Biochemist: The starting design is a nanobody with this sequence: EVQLVESGGGLVQPGGSLRLSCVGSGRTFSNYNVGWYRQAPGQEPEFLARITFYGKIDYADSVKGRFTISRDLAKSTVYLQMDYLKPEDTAVYYCNAATFRGTTEAWGQGTQVTVSS
Its target is a clan AA aspartic protease from a Candidatus Bathyarchaeota archaeon: MVVRVKILVETDKGKNIESSAILNSGYESDVCEIALPRKVAKKIGILLKKGVMENYGTAGPSIRVKRIPNAVRVYLVTEDRKVGPVTADAIILGSDEILLNDKLIDEFGVVLEKVGEGLWRFKDDPVSTIRKSVKAQKW

Co-folded model of the target and the binder:
Amino acid sequence: MVVRVKILVETDKGKNIESSAILNSGYESDVCEIALPRKVAKKIGILLKKGVMENYGTAGPSIRVKRIPNAVRVYLVTEDRKVGPVTADAIILGSDEILLNDKLIDEFGVVLEKVGEGLWRFKDDPVSTIRKSVKAQKW
Amino acid sequence: EVQLVESGGGLVQPGGSLRLSCVGSGRTFSNYNVGWYRQAPGQEPEFLARITFYGKIDYADSVKGRFTISRDLAKSTVYLQMDYLKPEDTAVYYCNAATFRGTTEAWGQGTQVTVSS
Repeated sequence: MVVRVKILVETDKGKNIESSAILNSGYESDVCEIALPRKVAKKIGILLKKGVMENYGTAGPSIRVKRIPNAVRVYLVTEDRKVGPVTADAIILGSDEILLNDKLIDEFGVVLEKVGEGLWRFKDDPVSTIRKSVKAQKW
Repeated sequence: EVQLVESGGGLVQPGGSLRLSCVGSGRTFSNYNVGWYRQAPGQEPEFLARITFYGKIDYADSVKGRFTISRDLAKSTVYLQMDYLKPEDTAVYYCNAATFRGTTEAWGQGTQVTVSS
């Protein structure tokens, strides 16, 4: 099991989408970054022609991916909070779920408590507060 | 830190099968891309198969159709099913786990596979 949260992703063109997203601390970068399925990128109108191709190491041969700098604003949404926006680069993966990287997790003030049980909290939650993962939304 | 332990190696006759396991501990295995490599004496390491943290699978041409990579995230385990083994598959097999950009990486100690009559 993994930690999933609800997010809102919006572009400067006013298009947006709500979805679950995986909080993946092993998805590392120097910047806030969100991995989007191709269907999501198409739905919210991300302009792939503005992206750059990059090579990423992956426990095997490098994978070339398209990265679009500052492509979206991201909110983390719970029953009691709407945190953000945080501007993030988008990368287009062959995944069927949205993923948030380590920097974006940190910027939202998230603490991963028991990832295998889907448990997390905000940094400023009381230590007795435990939040649960949301249901997966696949694309 | 993630630590990896391979198992399932051994002696097998040509045409036989083995299933290797790579068990991860210490961190959530779902965060990692996992690959299998092998190295025979006097040879460079050879990439065999990878499953990415988002489930994409790639195989080297040399093993495509005979080897199958899979995972069980609940058990923090990645498997390599090896069928129709040949003497040239004799090697030490090891798994590798890396974050998406490869900035954190771990290797297992390896498990010996010997294919001989």
How does the binder sit?

Structural biologist: All structures and binding effects here are computed, not measured. Numbering runs sequentially along each chain, with no antibody scheme. Binder Phe47 and Arg50 cover the target loop from Thr58 to Pro61. In CDR2, Phe53 meets target Leu99, and Tyr54 lies along target Leu93, Gly94 and Ser95. In CDR3, Phe100 rests against target Tyr27 and Tyr56, while Arg101 forms a salt bridge with target Glu33. Each mutant is built on and compared with the template, meaning the best design so far.

Biochemist: Does p.Arg27Leu + p.Arg50Ser weaken or strengthen the association?

Structural biologist: It is predicted to weaken it, so the template stays. Binder Arg27 has no stable contact, but Arg50 hydrogen-bonds to target Thr58 and the Pro61 backbone. The mutant cannot be placed reliably; serine may be too short to reach that loop, though neither swap is isolated.

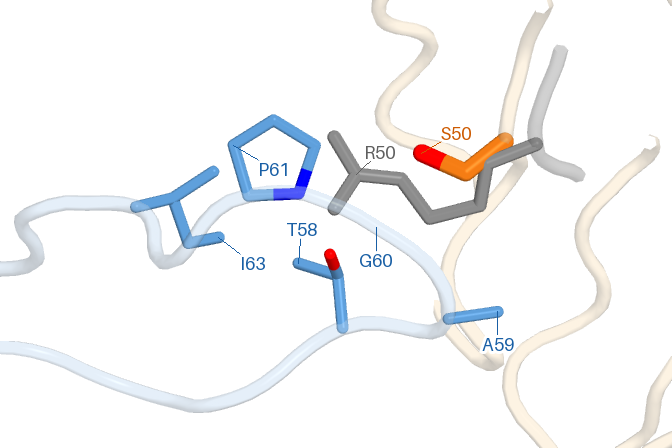
The p.Arg50Ser swap, with the old side chain gray, the new one orange, and target residues including Thr58, Pro61 and Ile63 blue. These views use one predicted model apiece and draw its polar contacts as dashes; the text goes by what most predictions agree on, which may be fewer bonds.

Biochemist: After p.Ser30Leu + p.Asn31Ser, how well does the nanobody bind?

Structural biologist: Better, by prediction, and this becomes the template. In CDR1, Ser30 only grazes the target, whereas Leu30 makes a backbone hydrogen bond to target Asn24. Binder position 31 trades a hydrogen bond to target Ser25 for one to Asn24, and binder Phe53 gains target Tyr27. A better fit around this loop may be the reason.

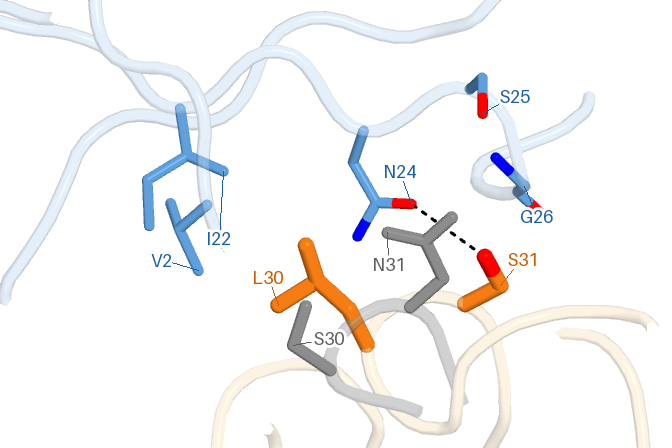
The swaps p.Ser30Leu + p.Asn31Ser beside target Val2, Asn24, Ser25 and Gly26.

Biochemist: Compared with the template, does p.Gly102Thr improve binding?

Structural biologist: No, predicted binding is on a par, and the swap is not kept. This CDR3 position loses its backbone hydrogen bond with target Gly57. Hydrogen bonds also shift around binder Arg50 and Arg101, so gains and losses may cancel.

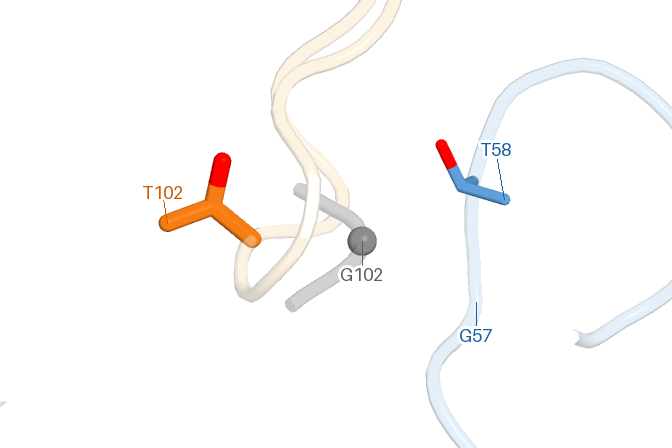
The p.Gly102Thr swap beside target Gly57 and Thr58.

Biochemist: Does p.Phe100Leu + p.Gly102Val weaken binding?

Structural biologist: No, it strengthens modelled binding, and both swaps are kept. Binder Leu100 retains target Tyr56 but gives up Tyr27 and Ile91. Binder Val102 exchanges the bond with target Gly57 for packing against Thr58, which also gains hydrogen bonds from the backbone of binder Ala98 and Thr99. That closer fit may outweigh the lost aromatic contacts.

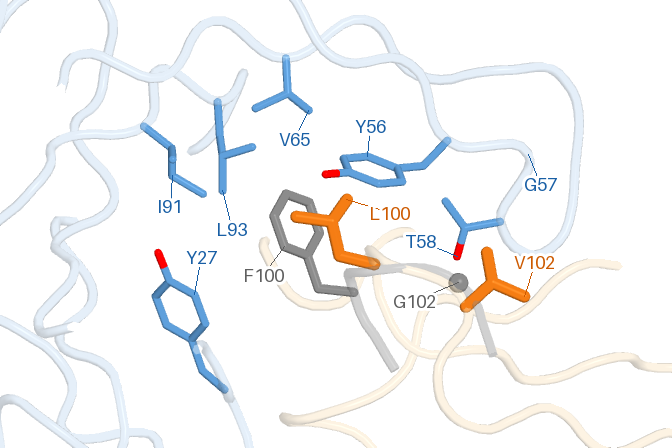
The swaps p.Phe100Leu + p.Gly102Val among target Tyr27, Tyr56, Gly57, Thr58 and Ile91.

Biochemist: True or false: p.Leu30Thr + p.Tyr54His strengthens binding.

Structural biologist: False; predicted binding gets far weaker, and the template stands. Binder Leu30 touches target Val2 and Asn24, and binder Tyr54 covers target Leu93 to Ser95. A smaller, more polar histidine might cover that loop poorly, but there is no trustworthy mutant structure to check.

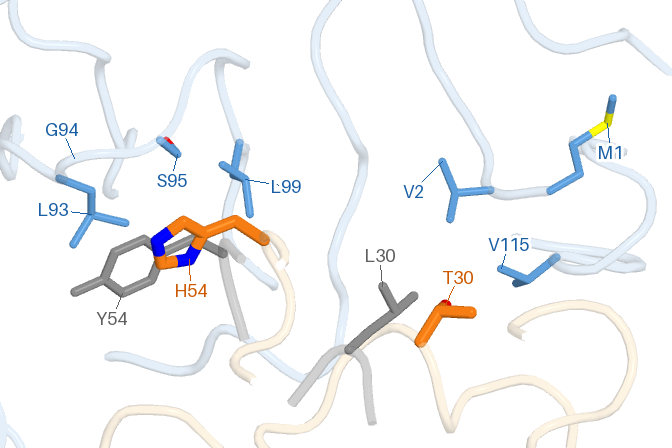
The swaps p.Leu30Thr + p.Tyr54His with target Val2, Leu93, Gly94 and Ser95.

Biochemist: Does p.Gly35Val + p.Tyr54Leu leave binding better or worse?

Structural biologist: Far worse in the prediction, so both are dropped. Binder Gly35 only brushes target Ala59, and the mutant finds no convincing position. Valine might crowd its surroundings, or branched leucine might fit the target's Gly94 loop less well than a flat ring.

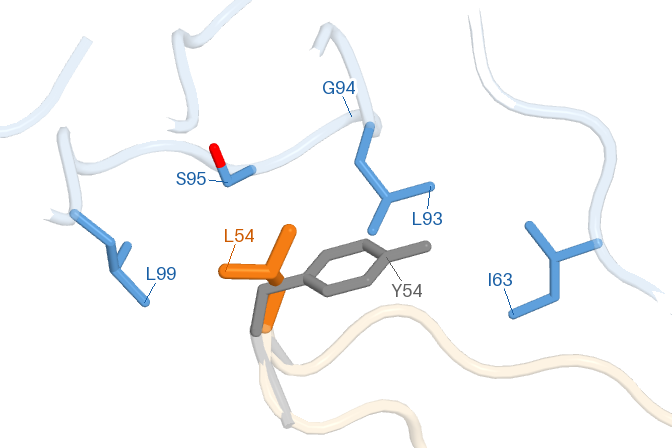
The p.Tyr54Leu swap near target Leu93, Gly94, Ser95 and Leu99.

Biochemist: Does p.Arg27Asp + p.Leu100Tyr weaken or strengthen the association?

Structural biologist: It greatly weakens the computed association and is set aside. Binder Arg27 skims target Gly26, and binder Leu100 leans on target Tyr56; the new contacts are uncertain. Aspartate could be repelled by target Glu28, or tyrosine's hydroxyl could be awkward where phenylalanine and leucine both fit.

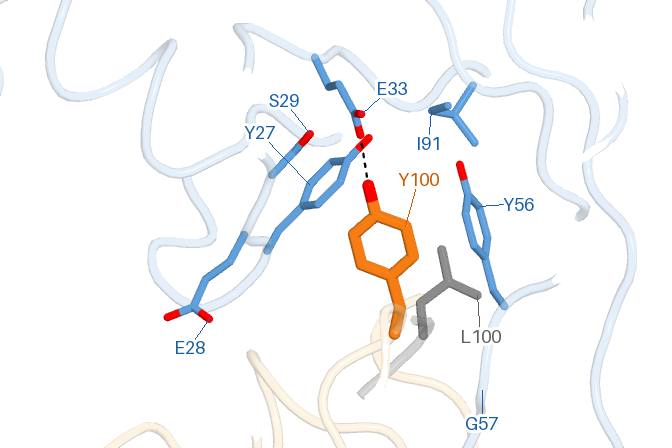
The p.Leu100Tyr swap among target Tyr27, Glu33, Tyr56 and Ile91.

Biochemist: After p.Gly35Gln + p.Phe53Ile, how well does it bind?

Structural biologist: It is expected to bind much less well, so the template holds. No dependable arrangement emerges. Binder Phe53 lies against target Tyr27 and Leu99, a hydrophobic pair that isoleucine may not span, although glutamine replacing the tiny binder Gly35 could also be responsible.

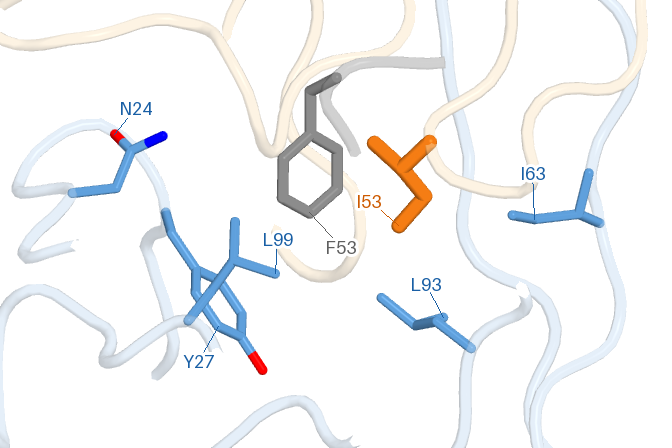
The p.Phe53Ile swap near target Asn24, Tyr27 and Leu99.

Biochemist: Against the template, does p.Arg50Leu + p.Leu100Gln improve binding?

Structural biologist: No, predicted binding declines sharply, and neither swap stays. The mutant's placement is unclear, but leucine cannot make binder Arg50's side-chain hydrogen bonds to the target backbone at Thr58 and Pro61. Glutamine would also put a polar group where binder Leu100 meets target Tyr56.

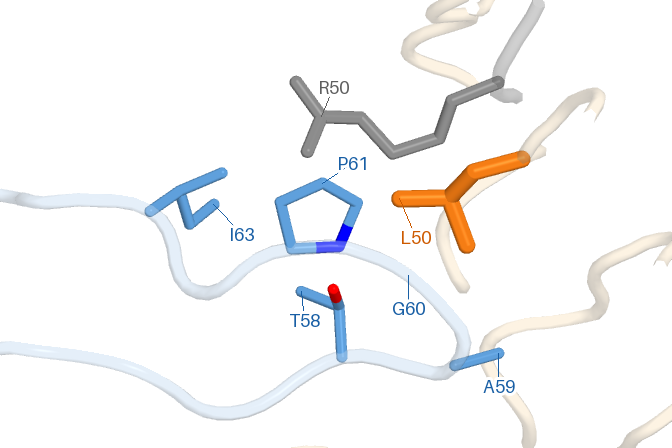
The p.Arg50Leu swap beside target Thr58 through Pro61 and Ile63.

Biochemist: Does p.Arg50Ile + p.Leu100Glu weaken binding?

Structural biologist: Yes, severely in the model, so the template is unchanged. Again there is no reliable complex. Isoleucine likewise lacks arginine's hydrogen-bond donors, and glutamate may be unwelcome near target Tyr56 and the acidic Glu33.

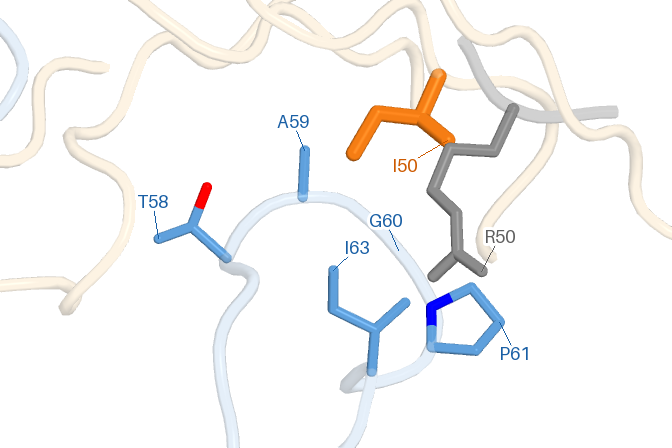
The p.Arg50Ile swap beside target Thr58, Ala59, Pro61 and Ile63.

Biochemist: True or false: p.Gly35Asp + p.Ala98His strengthens binding.

Structural biologist: True, predicted binding improves, and this is the new template. Binder Asp35 makes no lasting target contact, while His98 packs against target Ile63 in place of alanine's backbone bond to target Thr58. Framework Tyr37 and Trp107 now reach target Gly60 and Ala59, respectively, so the pair may help by bringing more of the nanobody against that loop.

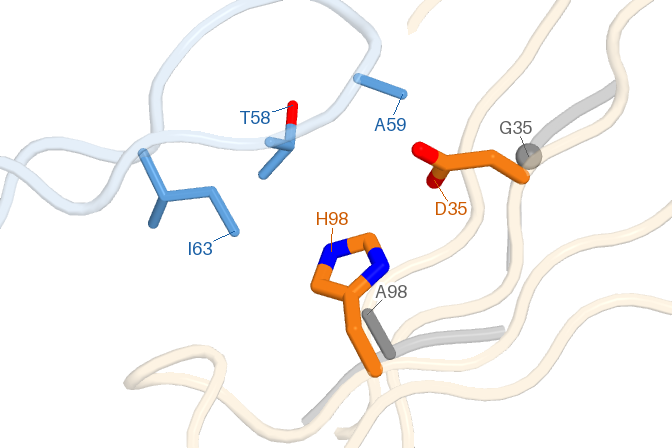
The swaps p.Gly35Asp + p.Ala98His near target Thr58, Ala59 and Ile63.

Biochemist: Does p.Thr28Lys + p.Tyr54Trp leave binding better or worse?

Structural biologist: Neither; computed binding looks about equal, and the template stays. Unlike threonine, binder Lys28 reaches target Gly26 and forms a salt bridge with target Glu28, yet the pair brings no net gain. Binder Trp54 loses target Leu99 but still covers Leu93 to Ser95, suggesting that another large ring is tolerated.

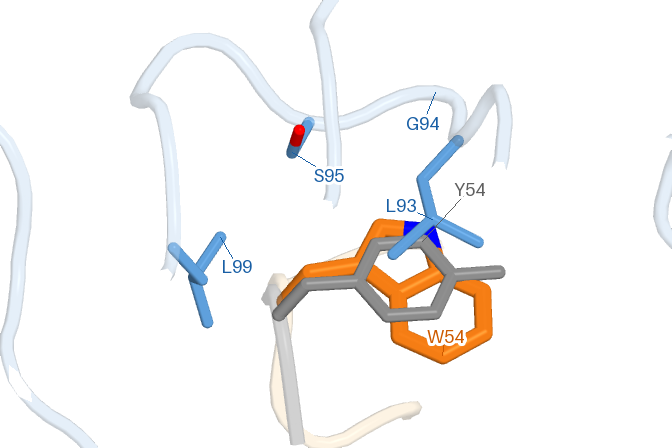
The p.Tyr54Trp swap against target Leu93, Gly94, Ser95 and Leu99.

Biochemist: Does p.His98Ser weaken or strengthen the association?

Structural biologist: It is predicted to weaken it greatly, so histidine stays. Serine loses the packing against target Ile63 and scarcely reaches Thr58, although binder Leu30 and Leu100 gain contacts. Size alone seems insufficient as an explanation, since earlier templates manage with alanine. Histidine may matter particularly once binder Asp35 is present.

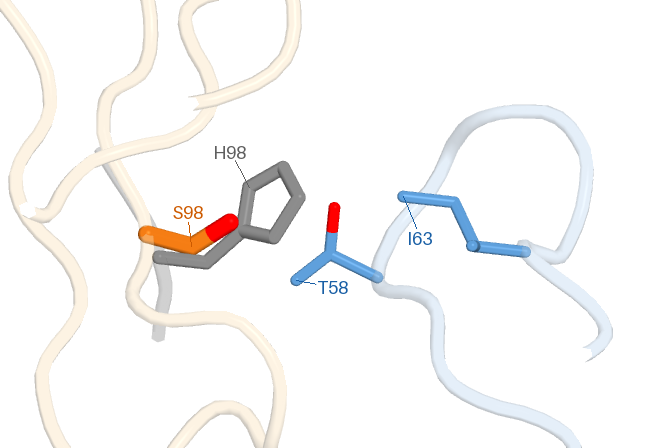
The p.His98Ser swap beside target Thr58 and Ile63.

Biochemist: After p.Leu30Ala, how well does it bind?

Structural biologist: Better than before, by prediction, and alanine joins the template. The backbone hydrogen bond to target Asn24 fades to a glancing touch, so the contacts do not explain the gain.

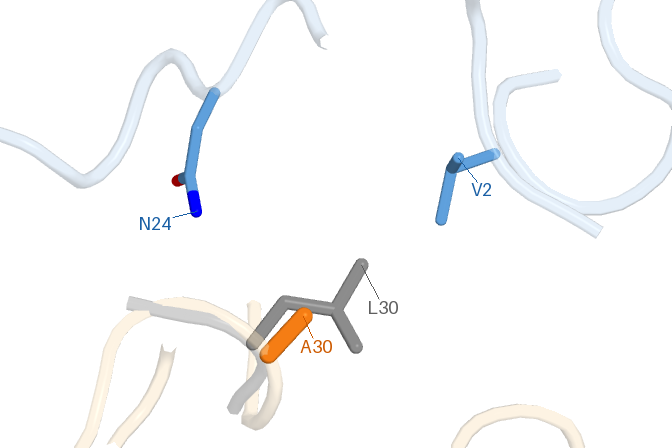
The p.Leu30Ala swap near target Val2 and Asn24.

Biochemist: Compared with the template, does p.Tyr54Gly + p.Arg101His improve binding?

Structural biologist: No, modelled binding falls steeply, and both swaps are discarded. The mutant has no clear placement. Glycine removes the ring covering target Leu93 to Ser95. Histidine, shorter and mostly neutral, probably cannot replace binder Arg101's salt bridges with target Glu33 and Glu54. Either loss could account for the drop.

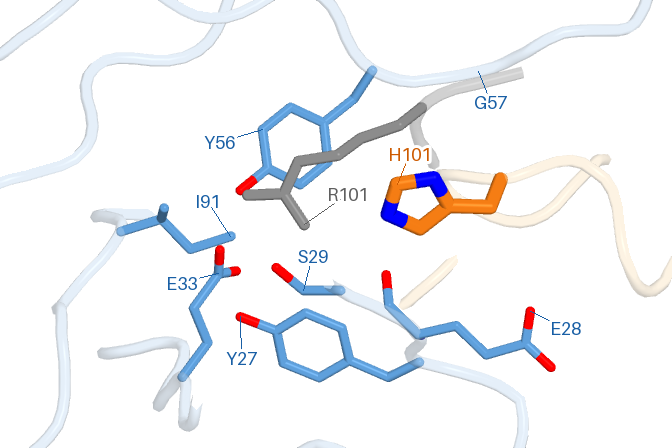
The p.Arg101His swap among target Glu28, Ser29, Glu33 and Tyr56.

Biochemist: Which design is best overall?

Structural biologist: The one carrying p.Ser30Ala + p.Asn31Ser + p.Gly35Asp + p.Ala98His + p.Phe100Leu + p.Gly102Val. It is predicted to bind far better than the start, with a confidently modelled interface. Its sequence is: EVQLVESGGGLVQPGGSLRLSCVGSGRTFASYNVDWYRQAPGQEPEFLARITFYGKIDYADSVKGRFTISRDLAKSTVYLQMDYLKPEDTAVYYCNAHTLRVTTEAWGQGTQVTVSS

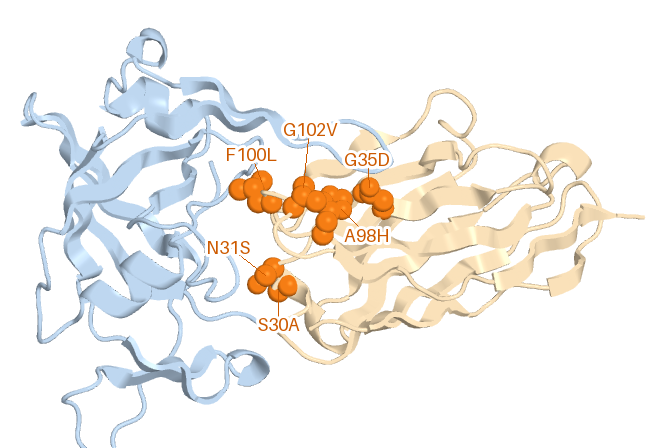
The whole final complex, with the target pale blue, the binder pale orange, and side chains that differ from the start as orange spheres.

Biochemist: What does this target want from a binder?

Structural biologist: The predictions favor surrounding the target's Thr58 to Pro61 loop with aromatic side chains at binder positions 37, 47 and 107, a hydrogen-bonding Arg50, and His98 together with Asp35. They favor large rings at binder positions 53 and 54, facing target Tyr27, Leu99 and the Leu93 to Ser95 loop. In CDR3 they favor hydrophobic Leu100 and Val102, with Arg101 offering a long, positive side chain to target Glu33 and Glu54. Small residues at binder positions 30 and 31 suit the area around target Asn24, and binder Arg27 ends up paired with target Glu28.

They disfavor replacing those arginines, shrinking the CDR2 rings, or putting a polar group at binder position 100, though these lessons come from paired swaps. The most direct predicted preferences, from single swaps in the binder, are alanine over leucine at position 30 and histidine over serine at position 98.